# Side-chain swaps in a nanobody against bacterial thioredoxin

This site on bacterial thioredoxin poses a mixed chemical problem. Its loops present nonpolar side chains and exposed backbone, with charged and polar residues close by. A binder must cover the greasy surface while replacing the hydrogen bonds that polar groups lose when water is pushed aside.

Target sequence: MTAFVTEIENNQFDQQVLQQTKPVIVDFWAPWCGPCKAMAPAFASLAEAYQNQMIFTKCDVDINTTVAERYGIKSIPTLMIFQGGTPINSITGMVSQSVLEEAIQKALAGEASPAPFIVN

Starting nanobody: QLQLVESGGGLVQPGGSLRLSCEASGFSVRYVAMGWYRQAPGKQRELVAYITSEGSTNYADSVKGRFTISRDNAKNTVYLQMNSLRPEDTAIYYCAKLLWVGGRPGPSYWGKGTPVTVSS

This is the structural model for those sequences.
Amino acid sequence: MTAFVTEIENNQFDQQVLQQTKPVIVDFWAPWCGPCKAMAPAFASLAEAYQNQMIFTKCDVDINTTVAERYGIKSIPTLMIFQGGTPINSITGMVSQSVLEEAIQKALAGEASPAPFIVN
Amino acid sequence: QLQLVESGGGLVQPGGSLRLSCEASGFSVRYVAMGWYRQAPGKQRELVAYITSEGSTNYADSVKGRFTISRDNAKNTVYLQMNSLRPEDTAIYYCAKLLWVGGRPGPSYWGKGTPVTVSS
């Protein structure tokens, strides 16, 4: 694993994800999942690039069964972006680095520039 | 800790029946897909049947009409009713917790297996 991706441990999900003020992206994966492992280099590259703006984590769904049940994880890989303790986006299945980066950028842009209700 | 414990295997004559049980612990069978695989000597492990969290079932062509997969959520247990058994059904039968990977069911965790021998 890379220095910029934090592995979720046991019952630490609330502290490591839900209670963070920065956006957190969680890679729900398993060690036996070929597509999960194939996507890991792209995830790690983005974790380094966005290390100051977003927290990158991974969550082994075979260890963290209660978390996987809570968020209805039925397929892997699943990437889920959390903001203020709430999932704001998810991507199921393997995606390219550019698709993943677009999702990251949209999450960061939503913090800075919410779509206001504009009249006049 | 995840555990899957299979039971109910044994020696049976052709045309006979067996009911395999798989008791799960460490997760709830209610929220995940569960499956039965088998491995005959010298063969690859093959998917026999699965049941989704929604209750939909799927069977290998070789067992369709003879085997029935079911689930008892209260007992956290999955069953495989095997009727009209044939010598080619001889194998070690494994219970598995499933996740979807690339649109296909993938075994995330295996039981230790229960042997079934169909022989006169």
């Amino acid at each position: 694993m890379t220095a910029f991706v934090t592995e979720i441990e046991n019952n630490q999900f609330d502290q490591q994800v839900l209670q963070q003020t920065k956006p957190v992206i969680v890679d729900f994966w398993a060690p036996w999942c070929g597509p999960c492992k194939a996507m890991a280099p792209a995830f790690a590259s983005l974790a380094e690039a966005y290390q100051n703006q977003m927290i990158f984590t991974k969550c082994d769904v075979d260890i963290n069964t209660t978390v996987a049940e809570r968020y209805g994880i039925k397929s892997i890989p699943t990437l889920m972006i959390f903001q203020g303790g709430t999932p704001i986006n998810s991507i199921t299945g393997m995606v390219s680095q550019s698709v993943l980066e677009e999702a990251i950028q949209k999450a960061l842009a939503g913090e800075a520039s919410p779509a206001p209700f504009i009249v006049n | 800790q995840l555990q899957l414990v299979e039971s109910g295997g044994g020696l049976v004559q052709p045309g006979g029946s067996l009911r395999l049980s798989c008791e799960a612990s460490g997760f709830s069978v209610r929220y995940v897909a569960m499956g039965w695989y088998r491995q005959a000597p010298g063969k690859q492990r093959e998917l026999v049947a699965y049941i989704t969290s929604e209750g939909s079932t799927n069977y290998a062509d070789s067992v369709k009409g003879r085997f029935t997969i079911s689930r008892d959520n209260a007992k956290n247990t999955v069953y495989l009713q095997m009727n009209s058994l044939r010598p080619e059904d001889t194998a070690i039968y494994y219970c598995a917790k499933l996740l979807w990977v690339g649109g296909r069911p993938g075994p995330s965790y295996w039981g230790k297996g229960t042997p079934v021998t169909v022989s006169s």

All structures and binding outcomes here were computed, and none was measured. Residues are numbered sequentially along each chain, without an antibody numbering scheme.

In the starting model, the nanobody's first binding loop, CDR1, lay against the target's helical residues Thr65 and Glu69, while CDR2 reached target Lys74. CDR3 covered the target loops around Trp32 and Ile76 and also contacted Asp62. Each mutant was made from, and compared with, the current lead, meaning the best design up to that point.

## Ser28 to Thr

Swapping Ser28 to Thr in CDR1 was probably a neutral change for predicted binding, and the starting design stayed the lead. Both residues hydrogen-bonded to target Glu69 through their backbone, which may explain why an extra methyl group mattered little. The binder's Leu2 lost its contact with target Thr65 at no evident cost.

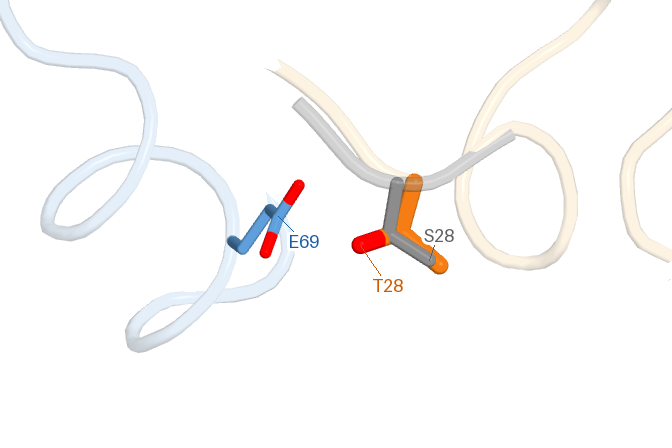
Ser28 to Thr beside target Glu69, with the old side chain in gray, the new one in orange and the target in blue. Each close-up shows one of several predicted models, with close polar atoms joined by dashes; the discussion ignores those that don't recur across predictions.

## Val32 to Asn

With Val32 changed to Asn in CDR1, the interface was predicted to become much stronger, and this mutant became the current lead. Valine had made no consistent contact with the target, whereas asparagine hydrogen-bonded to target Glu69. An amide can donate hydrogen bonds to a carboxylate, so the swap probably gave an idle position a useful polar role.

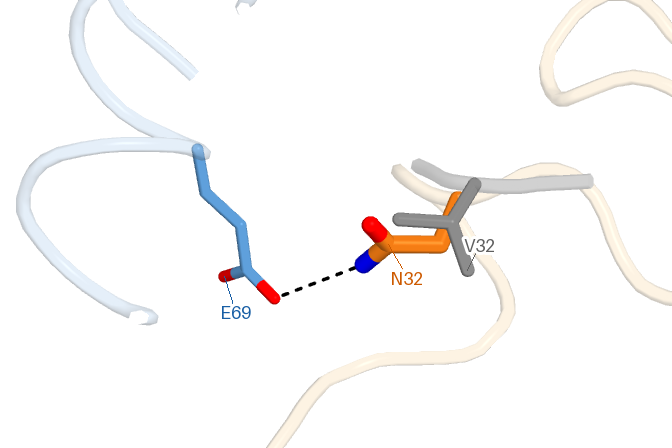
Val32 to Asn, shown with target Glu69.

## Leu99 to Glu

When Leu99 to Glu was put into CDR3, predicted affinity fell steeply, and leucine was kept. It had nestled against target Trp32, Lys74 and Ile76, but the mutant could not be placed reliably on the target. A likely reason is the cost of stripping water from a carboxylate in largely nonpolar surroundings, even with a lysine nearby.

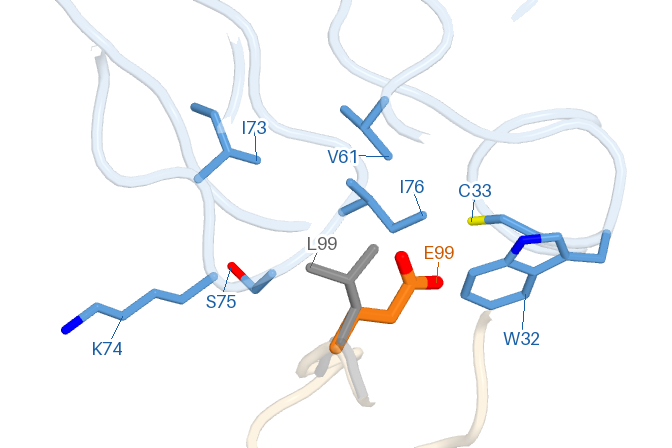
Leu99 to Glu laid onto the earlier design's pose, among target residues including Trp32, Lys74 and Ile76.

## Ser108 to Thr

The modelled interface after Ser108 to Thr in CDR3 was much less stable, so the swap was dropped. Serine had rested against target Trp32, and with threonine no dependable binding arrangement emerged. Threonine keeps the hydroxyl but adds a methyl close to the backbone, which suggests that space here was tight.

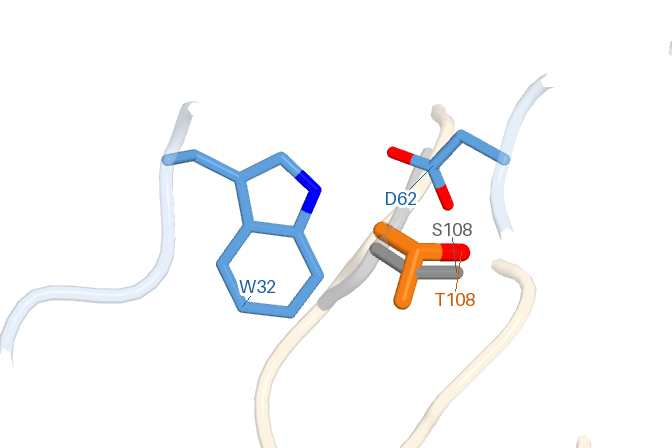
Ser108 to Thr near target Trp32 and Asp62.

## Asn32 to Asp

For Asn32 to Asp in CDR1, the result was a large predicted loss in binding relative to the current lead, which was retained. Asparagine had hydrogen-bonded to target Glu69, while the mutant's position on the target was uncertain. Aspartate has nearly the same shape, but it lacks the amide donor and would be expected to repel the glutamate.

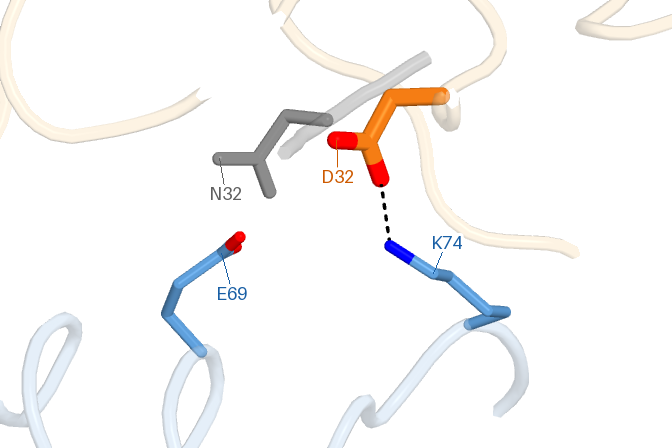
Asn32 to Asp with target Glu69 and Lys74.

## Val101 to Ile

Val101 to Ile in CDR3 made predicted binding much weaker and was not carried forward. Valine had fitted against target Trp32, Cys33, Pro35 and Ile76, and the mutant gave no trustworthy model of the complex. Both side chains are nonpolar and branched, so the likeliest problem was an extra carbon in a space that valine already filled.

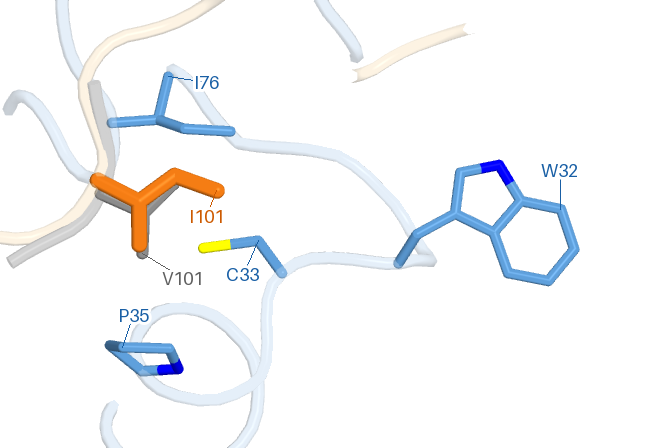
Val101 to Ile among target Trp32, Cys33, Pro35 and Ile76.

## Leu99 to Trp

Leu99 to Trp in CDR3 was predicted to give a much worse binder, leaving the lead unchanged. Leucine's contacts with target Trp32, Lys74 and Ile76 gave way to an ill-defined complex. Hydrophobic character alone was apparently not enough, and the broad, rigid indole ring may not have fitted where leucine did.

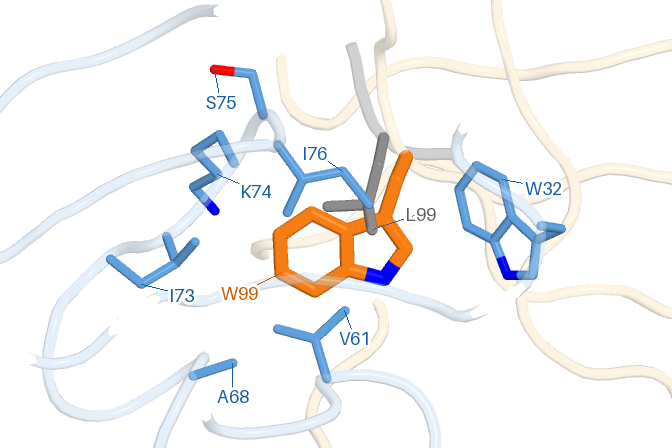
Leu99 to Trp with nearby target residues, including Trp32, Val61, Lys74 and Ile76.

## Trp100 to Asn

Under Trp100 to Asn in CDR3, the computed interface became much weaker, and tryptophan stayed. It had lain against target Ser75 while its backbone hydrogen-bonded to the backbone of target Lys74 and Ile76. Asparagine could in principle make the same backbone bonds, yet no convincing complex was found. The large ring may help hold this stretch of loop in place.

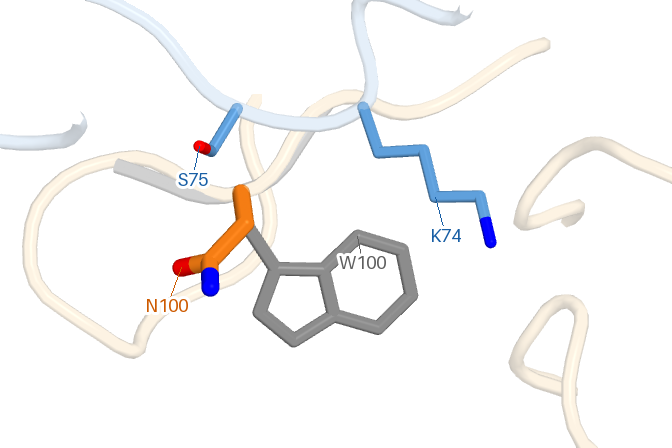
Trp100 to Asn beside target Lys74 and Ser75.

## Trp100 to Phe

With Trp100 to Phe in the binder, predicted affinity fell, and the current lead stood. Phenylalanine preserved both the backbone pairing with target Lys74 and Ile76 and the contact with Ser75. Elsewhere, binder Leu99 reached target Val61, but binder Phe27 left target Thr65 and binder Ser53 lost its hydrogen bond to target Lys74. The smaller ring may have changed how the nanobody sat.

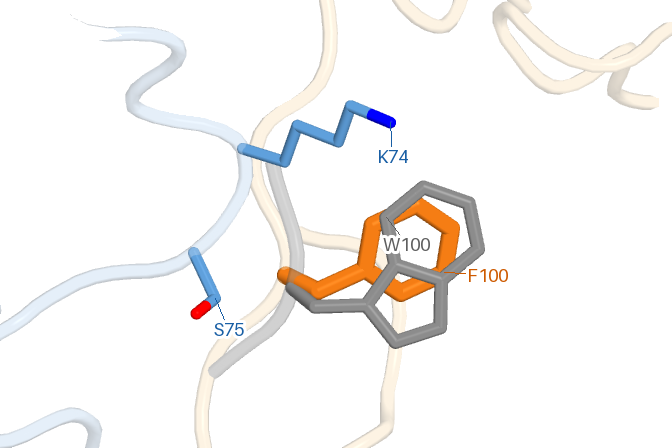
Trp100 to Phe beside target Lys74 and Ser75.

## Ser108 to Val

After Ser108 to Val in CDR3, the interface was predicted to be far less stable, and serine was retained. Serine had touched target Trp32, whereas the mutant's contacts could not be assigned with confidence. Valine might seem a natural partner for an aromatic ring, but it branches as threonine does and plausibly met the same shortage of room.

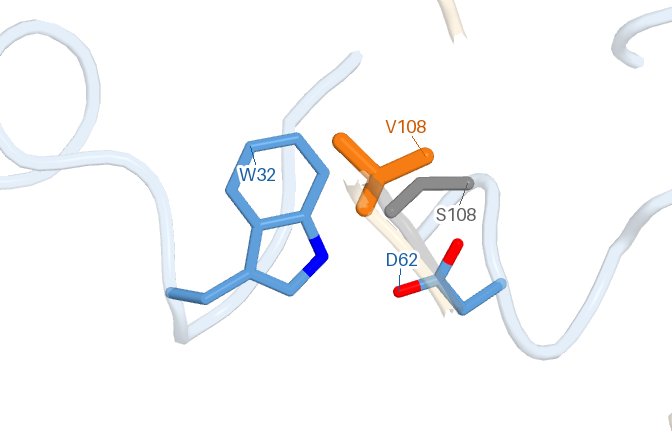
Ser108 to Val laid onto the earlier design's pose, with target Trp32 and Asp62.

## Gly106 to Gln

Gly106 to Gln in CDR3 gave a large gain in predicted binding, and this mutant, which also carried Asn32, became the current lead. Glycine had made no lasting contact, while glutamine lay against target Trp32. Its methylene groups and flat amide probably covered more of the indole. Replacing a flexible glycine may also have steadied the loop.

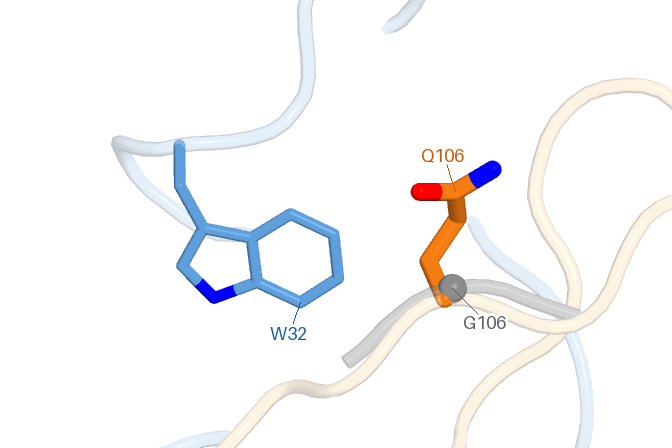
Gly106 to Gln, shown with target Trp32.

## Ser28 to Asn

Ser28 to Asn in CDR1 left predicted binding about the same, so the lead kept serine. Asparagine preserved the backbone hydrogen bond to target Glu69 and added side-chain hydrogen bonding and packing with that residue. More contacts need not mean a better interface, perhaps because an exposed hydrogen bond mostly replaces one already made with water.

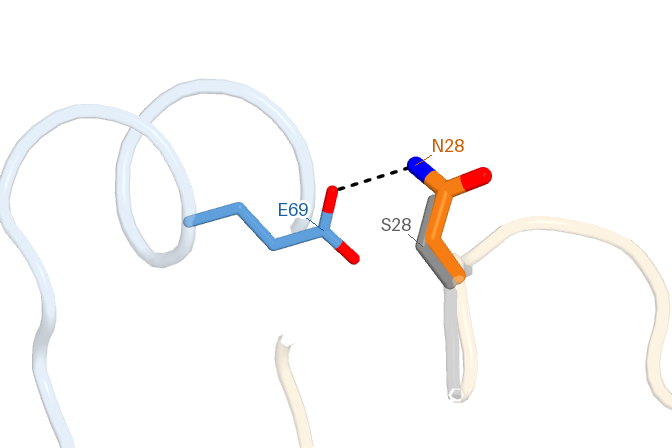
Ser28 to Asn next to target Glu69.

## Tyr31 to Asn

Tyr31 to Asn in CDR1 probably made a worse binder, according to the prediction, and was set aside. Tyrosine had leaned on target Glu69 and Asn120, with a backbone hydrogen bond to target Lys74. Asparagine kept only the contact with Glu69, which suggests that the longer aromatic side chain supplied reach and helped position the backbone.

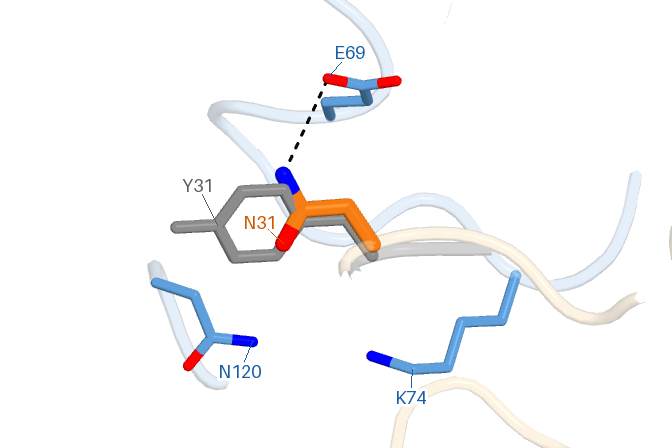
Tyr31 to Asn with target Glu69, Lys74 and Asn120.

## Ser108 to Trp

Under Ser108 to Trp in CDR3, the modelled interface became much weaker, and the lead did not change. Where serine had touched target Trp32, tryptophan met target Val61 and Ala68 and hydrogen-bonded to the Val61 backbone. Target Glu69 gained a contact with binder Leu2 and a salt bridge with binder Lys97, but binder Gly26, Phe27 and Ser28 lost their hold on the target helix. The bulky ring seems to have shifted the nanobody at the expense of CDR1.

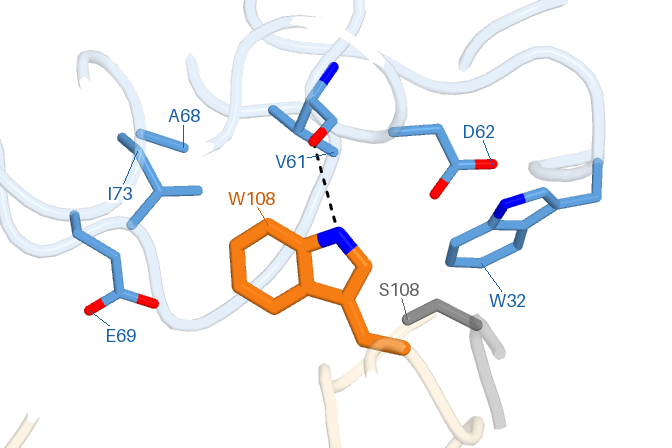
Ser108 to Trp among target residues including Trp32, Val61, Ala68 and Glu69.

## Trp100 to Asp

When Trp100 to Asp was introduced into CDR3, computed affinity dropped sharply, and the swap was discarded. Tryptophan had covered target Ser75 and paired with the backbone on either side of it, but the mutant had no reliable placement. Aspartate offers little packing surface, and its charge would probably be costly to bury.

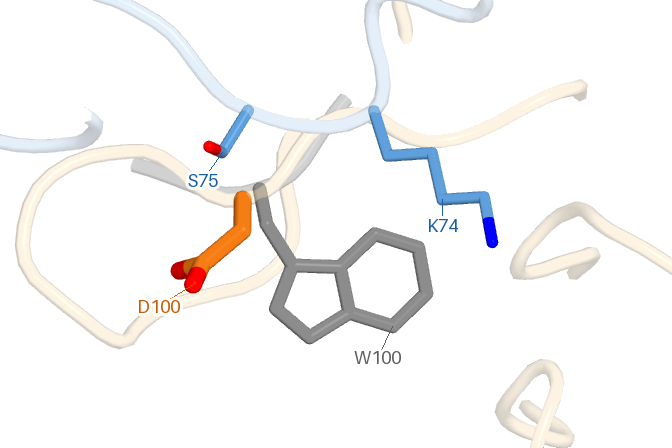
Trp100 to Asp beside target Lys74 and Ser75.

## Trp100 to Tyr

The predicted interface after Trp100 to Tyr was much less stable, so the current lead remained. Tyrosine kept the backbone bonds to target Lys74 and Ile76 and the packing against Ser75. Only the contact between binder Tyr31 and target Asn120 disappeared, which hardly explains so large a loss.

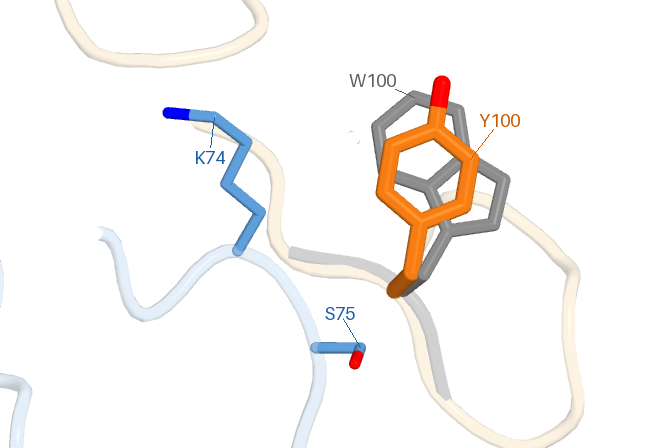
Trp100 to Tyr beside target Lys74 and Ser75.

## Asn32 to Asp, with Gln106 present

Asn32 to Asp, now made in the lead carrying Gln106, again gave a large loss in predicted binding and was not kept. The amide that bonded to target Glu69 was gone, and the complex could not be modelled with confidence. The added packing in CDR3 apparently could not offset placing like charges together at CDR1.

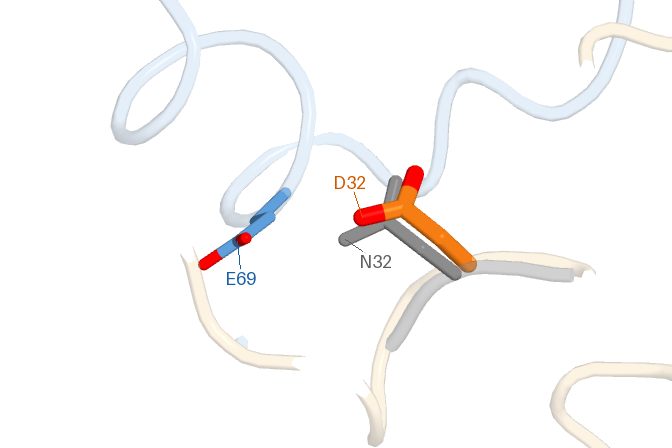
Asn32 to Asp laid onto the earlier design's pose, with target Glu69.

## Leu99 to Val

Leu99 to Val in CDR3 made predicted binding weaker, and leucine stayed. Valine still touched target Trp32 and Ile76 but contacted Ser75 in place of Lys74. It probably offered suitable nonpolar chemistry with too little reach to fill the space as leucine had.

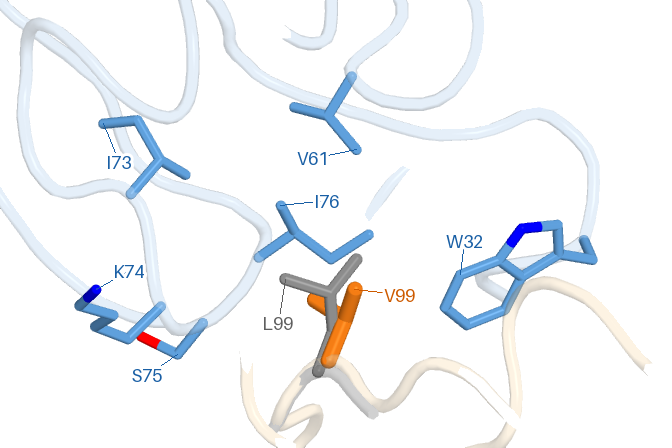
Leu99 to Val among target residues including Trp32, Lys74, Ser75 and Ile76.

## The best design and what the target favors

The best design of the series combined Val32 to Asn with Gly106 to Gln. It was predicted to bind far better than the starting nanobody, and its interface was modelled with confidence.

Its sequence: QLQLVESGGGLVQPGGSLRLSCEASGFSVRYNAMGWYRQAPGKQRELVAYITSEGSTNYADSVKGRFTISRDNAKNTVYLQMNSLRPEDTAIYYCAKLLWVGGRPQPSYWGKGTPVTVSS

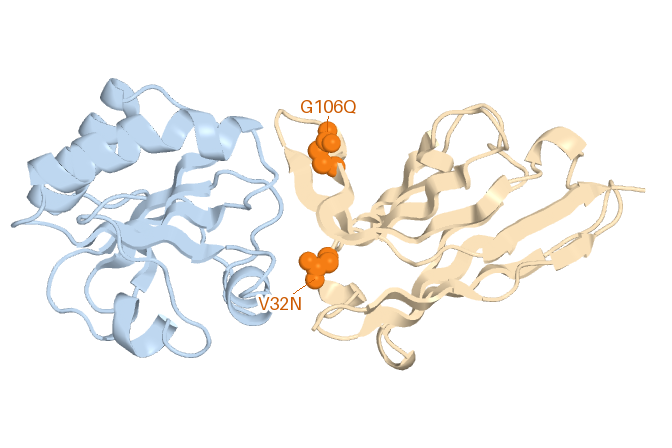
The whole final complex, with the target in pale blue, the binder in pale orange and the side chains that differ from the start, Asn32 and Gln106, as orange spheres.

The predictions favor a closely fitted CDR3 over the target's loops. That means a medium-sized nonpolar leucine at binder position 99 and a compact valine at 101, both against target Trp32 and Ile76. At 100 they favor tryptophan, whose backbone pairs with target Lys74 and Ile76 and which neither smaller aromatic matched. Around target Trp32, they also favor glutamine over glycine at binder position 106 and a small serine at 108.

Along the target's helix, the predictions favor a neutral hydrogen-bond donor at binder position 32, facing target Glu69, and the reach of tyrosine at 31. Binder position 28 works through its backbone and accepted serine, threonine or asparagine. The changes to avoid are negative charge at binder positions 32, 99 and 100, added bulk at 99, 101 and 108, and smaller side chains at 31, 99 and 100.